# Redesigning a minibinder against a Phyllobacterium DUF3553 protein

The starting design was a helical minibinder of 80 residues, modeled with its third and fourth helices lying against a DUF3553 domain-containing protein from Phyllobacterium. Every structure and binding outcome described here came from computation rather than experiment.

Target sequence: MEQPDLVSKYRASLKQGDAVKILTREPSENIPDSSDWKQAKVVSSSEQALTVIYVDGGQEVIPWNSGRICTSITS

Starting design: SAELAALFSPENIRRHKRIIRRIIRRNGGSPEKAHFKIWRDVLREMRRLAPGVSRSALREALRANLSPLVFSVTEEMKAQ

Structure prediction before any mutation:
Amino acid sequence: MEQPDLVSKYRASLKQGDAVKILTREPSENIPDSSDWKQAKVVSSSEQALTVIYVDGGQEVIPWNSGRICTSITS
Amino acid sequence: SAELAALFSPENIRRHKRIIRRIIRRNGGSPEKAHFKIWRDVLREMRRLAPGVSRSALREALRANLSPLVFSVTEEMKAQ
């Protein structure tokens, strides 16, 4: 049974105000530990990127293909 | 490459998702707590399945696809 486009479904699932965690550096061969994540909320999205706001009020535009987005699903 | 593309065949997607589900269960059902272990173990699996693909290309593919795969697994777990 074929799945619909997983990427499209995932990106559409992220709504303004949703909690996400953002890796503070590029993923590497050495998998980062939990201290490398920053808590953020979704501000908006585009075809290329997710815009987030951090707890300290800073905003960042995170490319979808950066590998830096981890969704907190327990919201 | 053909080897890289094959990593996302339906059969291999099922293999990745089995790994992801197992790790989430081992971490209290929390994909957040499991994220680093998922990255590590899925990448390790991809290296075994596609030994001719560079580590850089595997990491790029994983960057693009891991969160969608994890999302798919967690949606399935909610439905059960």

On helix 3, E32 formed a salt bridge with target K21, H35 rested against target W37 and C70, and F36 and W39 met the target loop spanning P27 to D33. Binder arginines R47, R55 and R59 paired with target E29. On helix 4, R63 lay against target S66 and G67, S67 hydrogen-bonded to the backbone of target I69, and P68 and F71 covered the target helix around Y10.

1. When F71N and E76R were introduced, the prediction was much looser binding. F71 had covered target Y10 and S13, whereas E76 had no stable partner. The mutant could not be placed reliably on the target, so loss of aromatic packing was only a plausible cause. The starting design remained the running best.

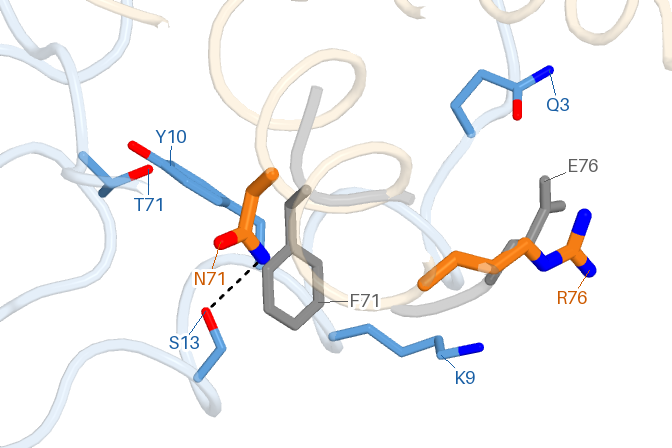
F71N and E76R near target Y10, S13 and T71, with old side chains gray, new ones orange and target residues blue. Here and below, any dashes link polar atoms that lie close in one sampled model; a bond that most other predictions lack is treated as absent in the text.

2. The modeled complex suggested that R63Y with F71M, versus the running best, loosened binding. Y63 added contacts with target P27 and N65, but M71 kept only target Y10. Helix 3 also lost contacts with target C70, P27 and E29, which may have outweighed the tyrosine's extra packing.

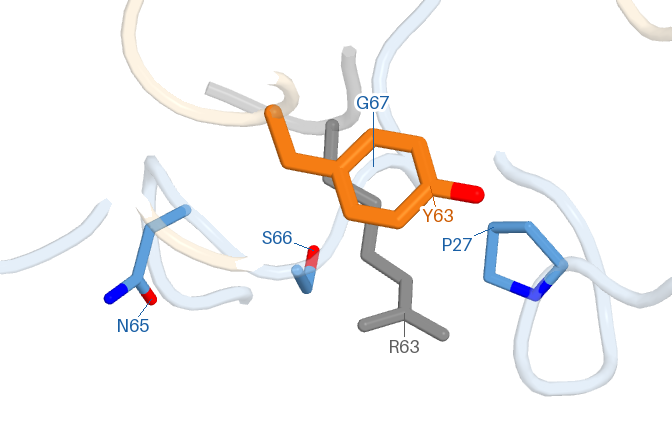
R63Y beside target P27, N65, S66 and G67.

3. Given R55V and R63Q, the model expected diminished binding. The replacements removed arginines that had paired with target E29 and leaned on target S66 and G67, respectively. Less positive charge may have suited the acidic loop poorly, although no dependable arrangement emerged to show the new contacts.

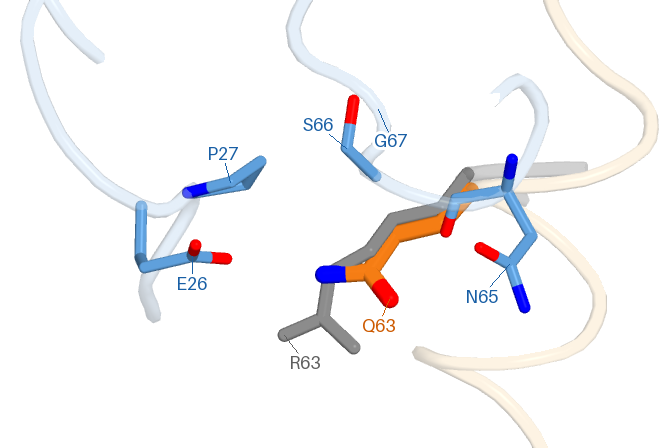
R63Q with target E26, P27 and N65 to G67.

4. Swapping in E32L and F36W left a predicted binder about as good as the running best. L32 gave up the salt bridge but lay against target K21, W37 and C70. W36 exchanged target D33 and W37 for target L23 and P27. Gains and losses apparently balanced, and neither replacement was kept.

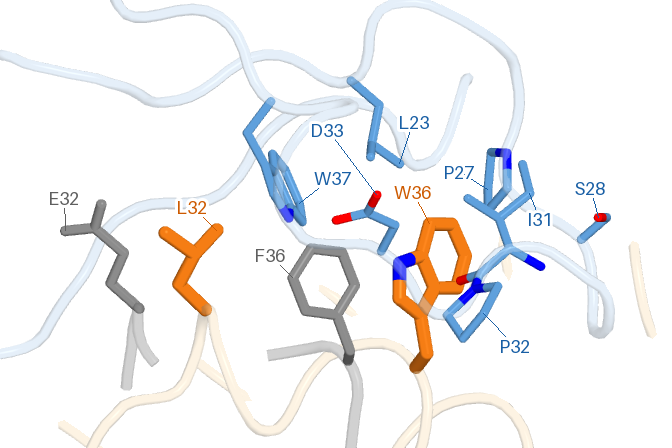
F36W and E32L among target L23, P27, I31, P32 and W37.

5. When S67L and F71H were introduced, the calculation showed looser binding. Leucine lacked the hydroxyl that could bond to the backbone of target I69, and histidine offered target Y10 a more polar ring. Either could have mattered, but the mutant's position was too uncertain to tell.

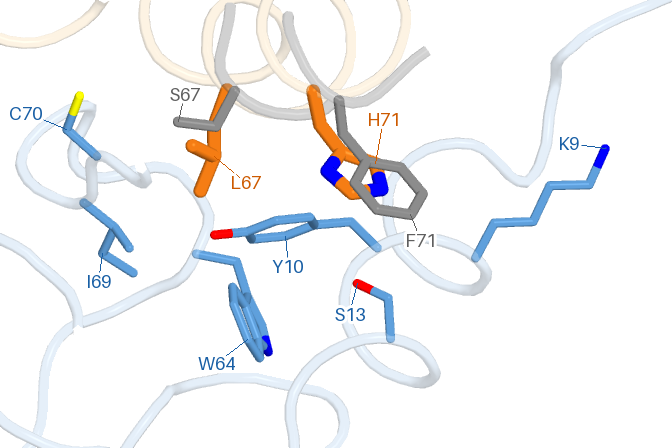
S67L and F71H near target Y10, S13 and I69.

6. The modeled complex suggested that F8L with W39F tightened binding greatly. On helix 1, L8 reached target M1, E2 and Q3, where F8 had made no lasting contact. F39 kept target P27 and added target S28. Elsewhere, H35 gained a hydrogen bond to the backbone of target G67 and R63 a salt bridge with target E26, while T74 left target I73. The smaller ring may have let the binder settle closer, though neither replacement was tested alone. This mutant became the running best.

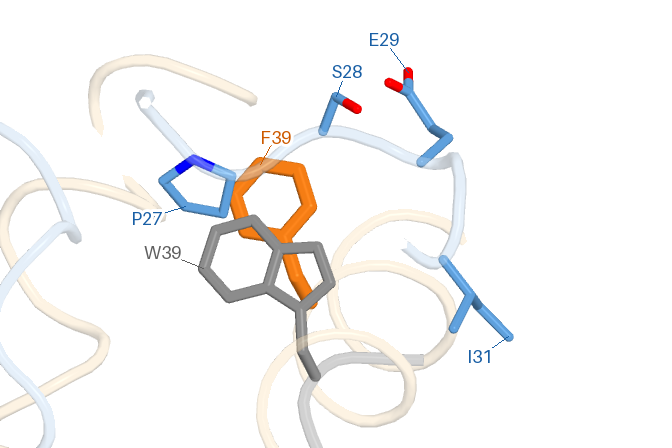
W39F beside target P27, S28, E29 and I31.

7. Given F36V and P68A, the model expected improved binding. F36 had by then been touching target L23, P27, I31 and P32; the smaller V36 met target I31 and D33. Nearby, K37 came against target D33 and R40 formed a salt bridge with it. A68 retained the proline's contacts with target L6, V7 and Y10. Trimming position 36 perhaps helped the basic side chains reach the aspartate. Both replacements were carried forward.

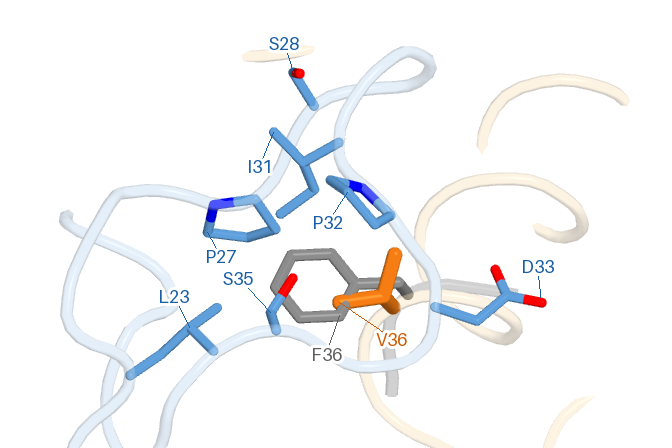
F36V among target L23, P27, I31, P32 and D33.

8. Swapping in F39Y and L43F left a weaker predicted binder. Y39 still met target P27 and S28 and now reached target E29, which F43 touched as L43 had. The contacts did not explain the decline, although crowding a carboxylate with aromatic groups can cost it hydration.

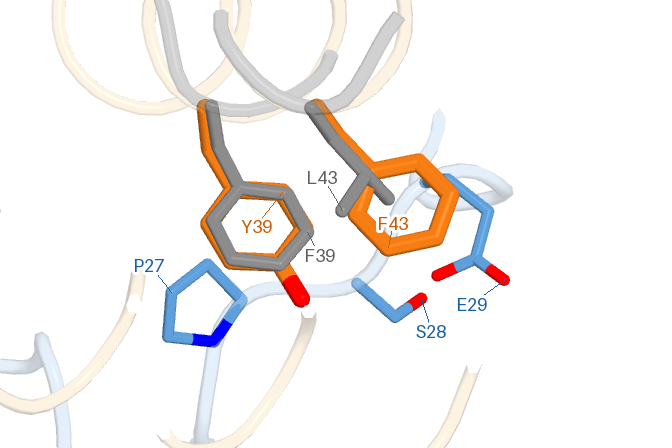
F39Y and L43F beside target P27, S28 and E29.

9. When F39Q and L69M were introduced, computed binding became much looser. Q39 lost the ring's hold on target P27 and S28, while M69, like leucine, only grazed target L6. The hydrogen bond from H35 to target G67 and the contacts of K37 and R40 with target D33 also vanished, suggesting that F39 had helped seat helix 3.

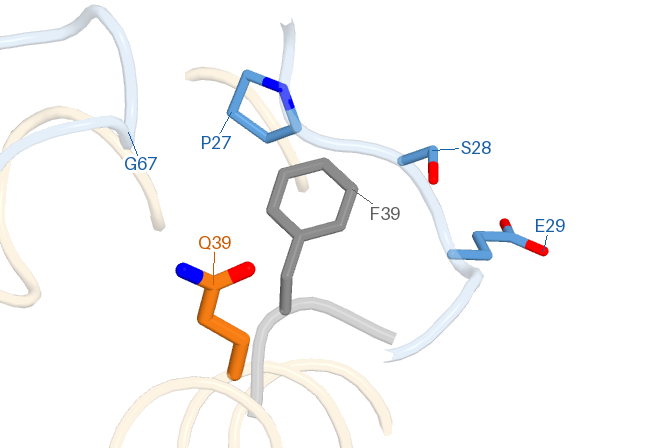
F39Q near target P27, S28, E29 and G67.

10. The modeled complex suggested that P31V with R63W loosened binding sharply. V31 rested on target C70 and S72. W63 touched target P27, N65 and G67 but lost the arginine's salt bridge with target E26 and its hydrogen bonds to the target backbone. F39 also came away from target P27 and S28, perhaps displaced by the bulky indole.

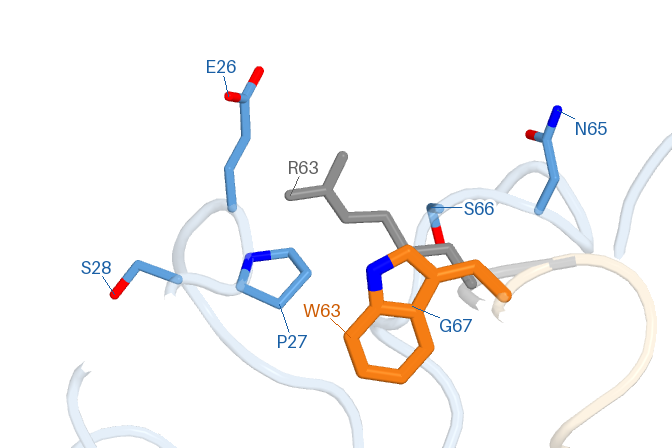
R63W among target E26, P27, N65 and G67.

11. Given V36M and S72E, the model expected diminished binding. M36 reached target P27 and P32 but left target D33, as did K37. E72 pressed on target L6, which serine had only brushed. Either the reduced contact with the aspartate or a charge beside leucine could have been responsible.

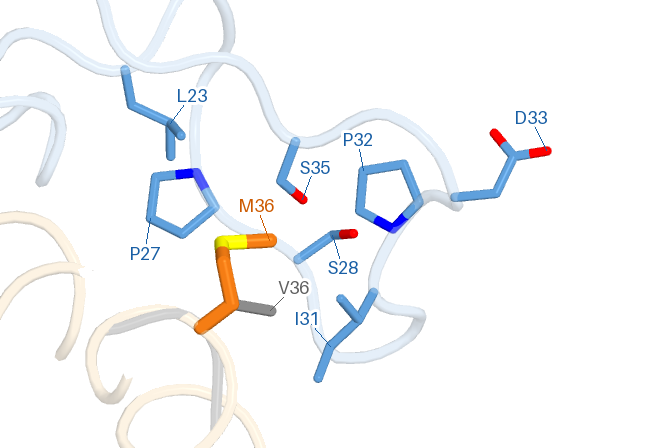
V36M among target P27, I31, P32 and D33.

12. Swapping in P10L and R63Q left a binder predicted to be weaker. L10 lost only a marginal contact with target E2. Q63 hydrogen-bonded to the backbone of target N65 in place of target P27 but, being neutral, made no salt bridge with target E26. The bridges from R40 to target D33 and R59 to target E29 also disappeared, pointing to lost charge pairing as a likely cost.

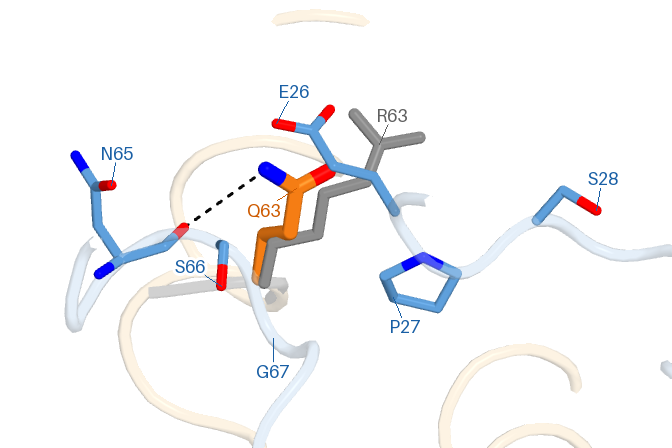
R63Q beside target E26, P27, N65 and S66.

13. When H35W and K37R were introduced, the prediction was tighter binding. W35 preserved the histidine's contact with target W37 and its hydrogen bond to target G67, and extended onto target I69 and C70. R37 formed a salt bridge with target D33, which lysine had merely touched. A broader ring that still donated a hydrogen bond and a new charge pair plausibly both helped. This mutant became the running best.

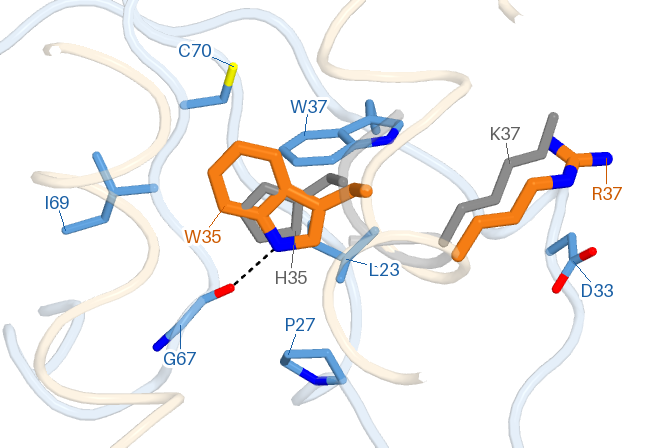
H35W and K37R with target D33, W37, G67, I69 and C70.

14. The modeled complex suggested that L43P with R59M loosened binding. M59 lay against target S28 instead of pairing with target E29, and P43 lost a faint contact with that glutamate. Proline may also have distorted helix 3, since R40 no longer bridged to target D33.

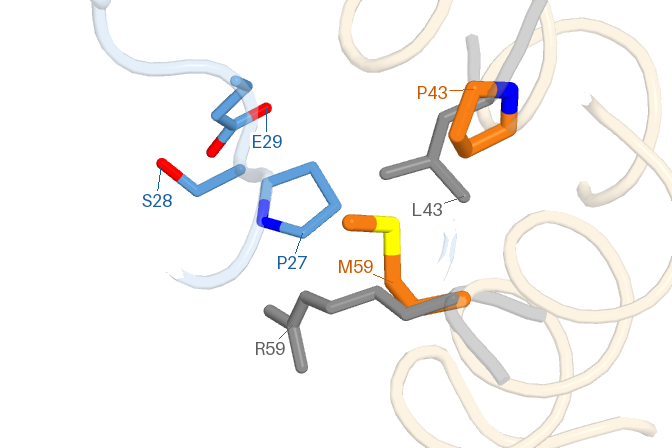
R59M and L43P near target P27, S28 and E29.

15. Given R40P and A68V, the model expected greatly diminished binding. P40 touched target E29 but forfeited the salt bridge with target D33, and W35 lost its hydrogen bond to target G67. V68 met the same target residues as alanine. A proline within helix 3 seemed the likelier cause, although valine's bulk could not be excluded.

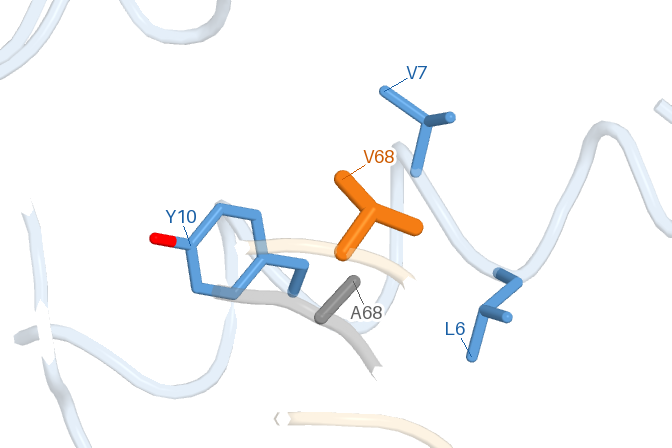
A68V against target L6, V7 and Y10.

16. Swapping in R55K and A68Q left a weaker predicted binder. K55 made a salt bridge with target E29, which R55 had scarcely reached, and Q68 retained target L6, V7 and Y10. These contacts did not account for the result. Glutamine may have suited the nonpolar patch poorly, and elsewhere E32 lost its packing against target C70, as did R37 against target D33.

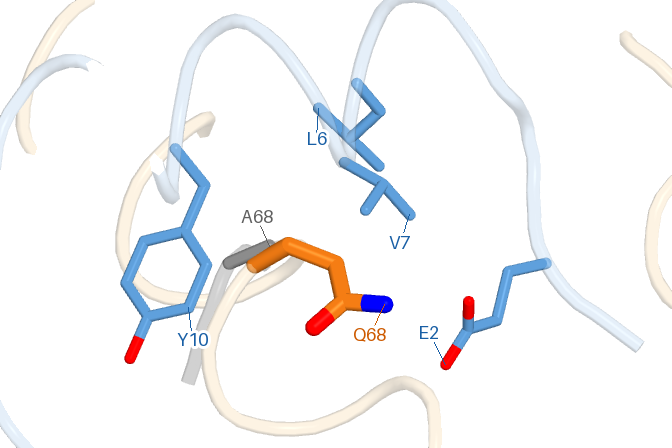
A68Q beside target E2, L6, V7 and Y10.

17. When E32V and L66K were introduced, the calculation showed far looser binding. E32 had paired with target K21 and touched target W37 and C70, while L66 had only skimmed target P27 and G67. No trustworthy placement was found for the mutant. Losing the acid or putting a charge in a formerly nonpolar position might each have unsettled it.

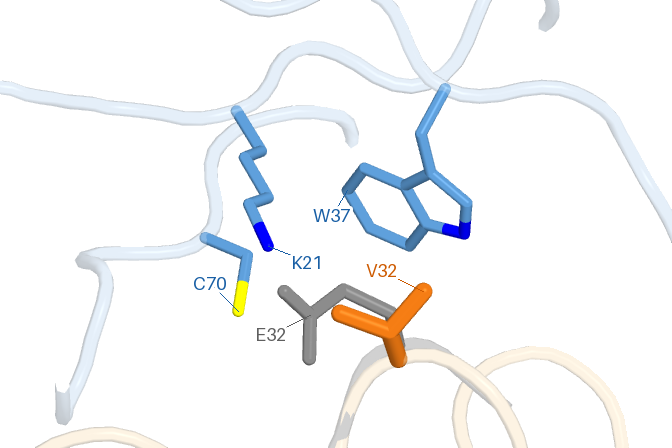
E32V, with the mutant laid onto the earlier design's pose, near target K21, W37 and C70.

18. The modeled complex suggested that E32S with S67V loosened binding greatly. The binder sat differently: S32 bonded to the backbone of target E29, and V67 met target P27 and P32 rather than target Y10 and I69. The salt bridge of E32 and the hydroxyl of S67, removed together, had probably helped set the earlier orientation.

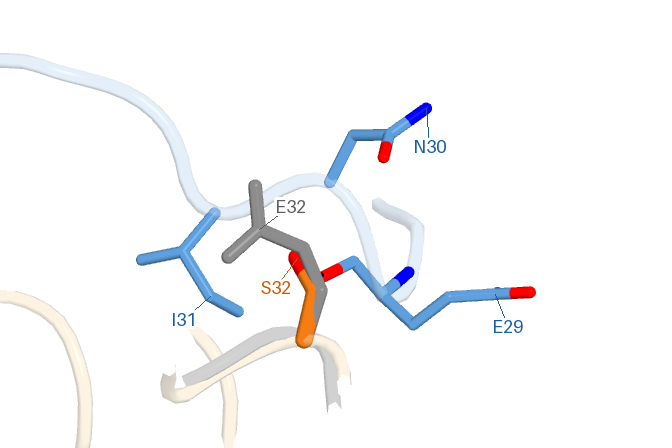
E32S, with the old binder laid onto the new pose, near target E29, N30 and I31.

19. Given P31V and E32D, the model expected essentially unaltered binding. V31 touched target C70 as proline had. The shorter D32 no longer reached that cysteine but kept the salt bridge with target K21 and the backbone hydrogen bond to target W37, suggesting that either acid could serve. The running best was retained.

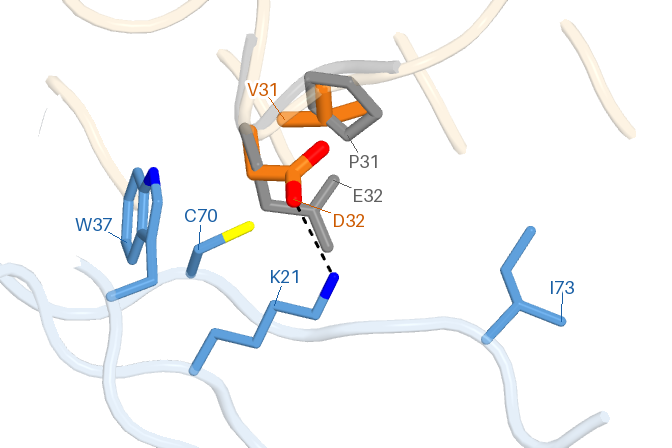
E32D and P31V beside target K21, W37, C70 and I73.

The best design overall was mutant 13, which carried F8L, H35W, F36V, K37R, W39F and P68A. Its complex was modeled with confidence, and its predicted binding was far better than that of the starting design.

Final design: SAELAALLSPENIRRHKRIIRRIIRRNGGSPEKAWVRIFRDVLREMRRLAPGVSRSALREALRANLSALVFSVTEEMKAQ

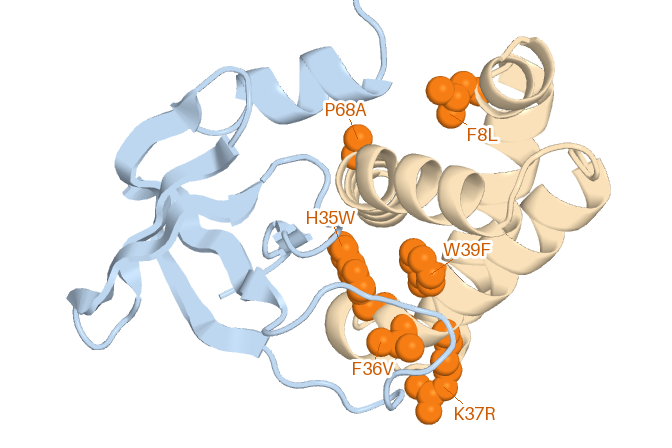
The whole final complex, with the target pale blue, the binder pale orange and side chains that differ from the start as orange spheres.

The predictions favored a binder that met the target's acidic loop with arginines: R63 for target E26, R59 for target E29, and R37 and R40 for target D33. Alongside these, they favored tryptophan at 35 against target W37, I69 and C70, a compact valine at 36, and phenylalanine at 39 over target P27 and S28. An acid at 32 suited target K21, although leucine was tolerated in the company of F36W. Around target Y10, the preferred set was a hydrogen-bonding serine at 67, a small alanine at 68 and phenylalanine at 71.

The predictions disfavored mutants that replaced R63, S67 or F71, made position 39 more polar, enlarged A68, or put proline at 40 or 43 within helix 3. Because replacements always came in pairs, each preference for a single position remained an inference.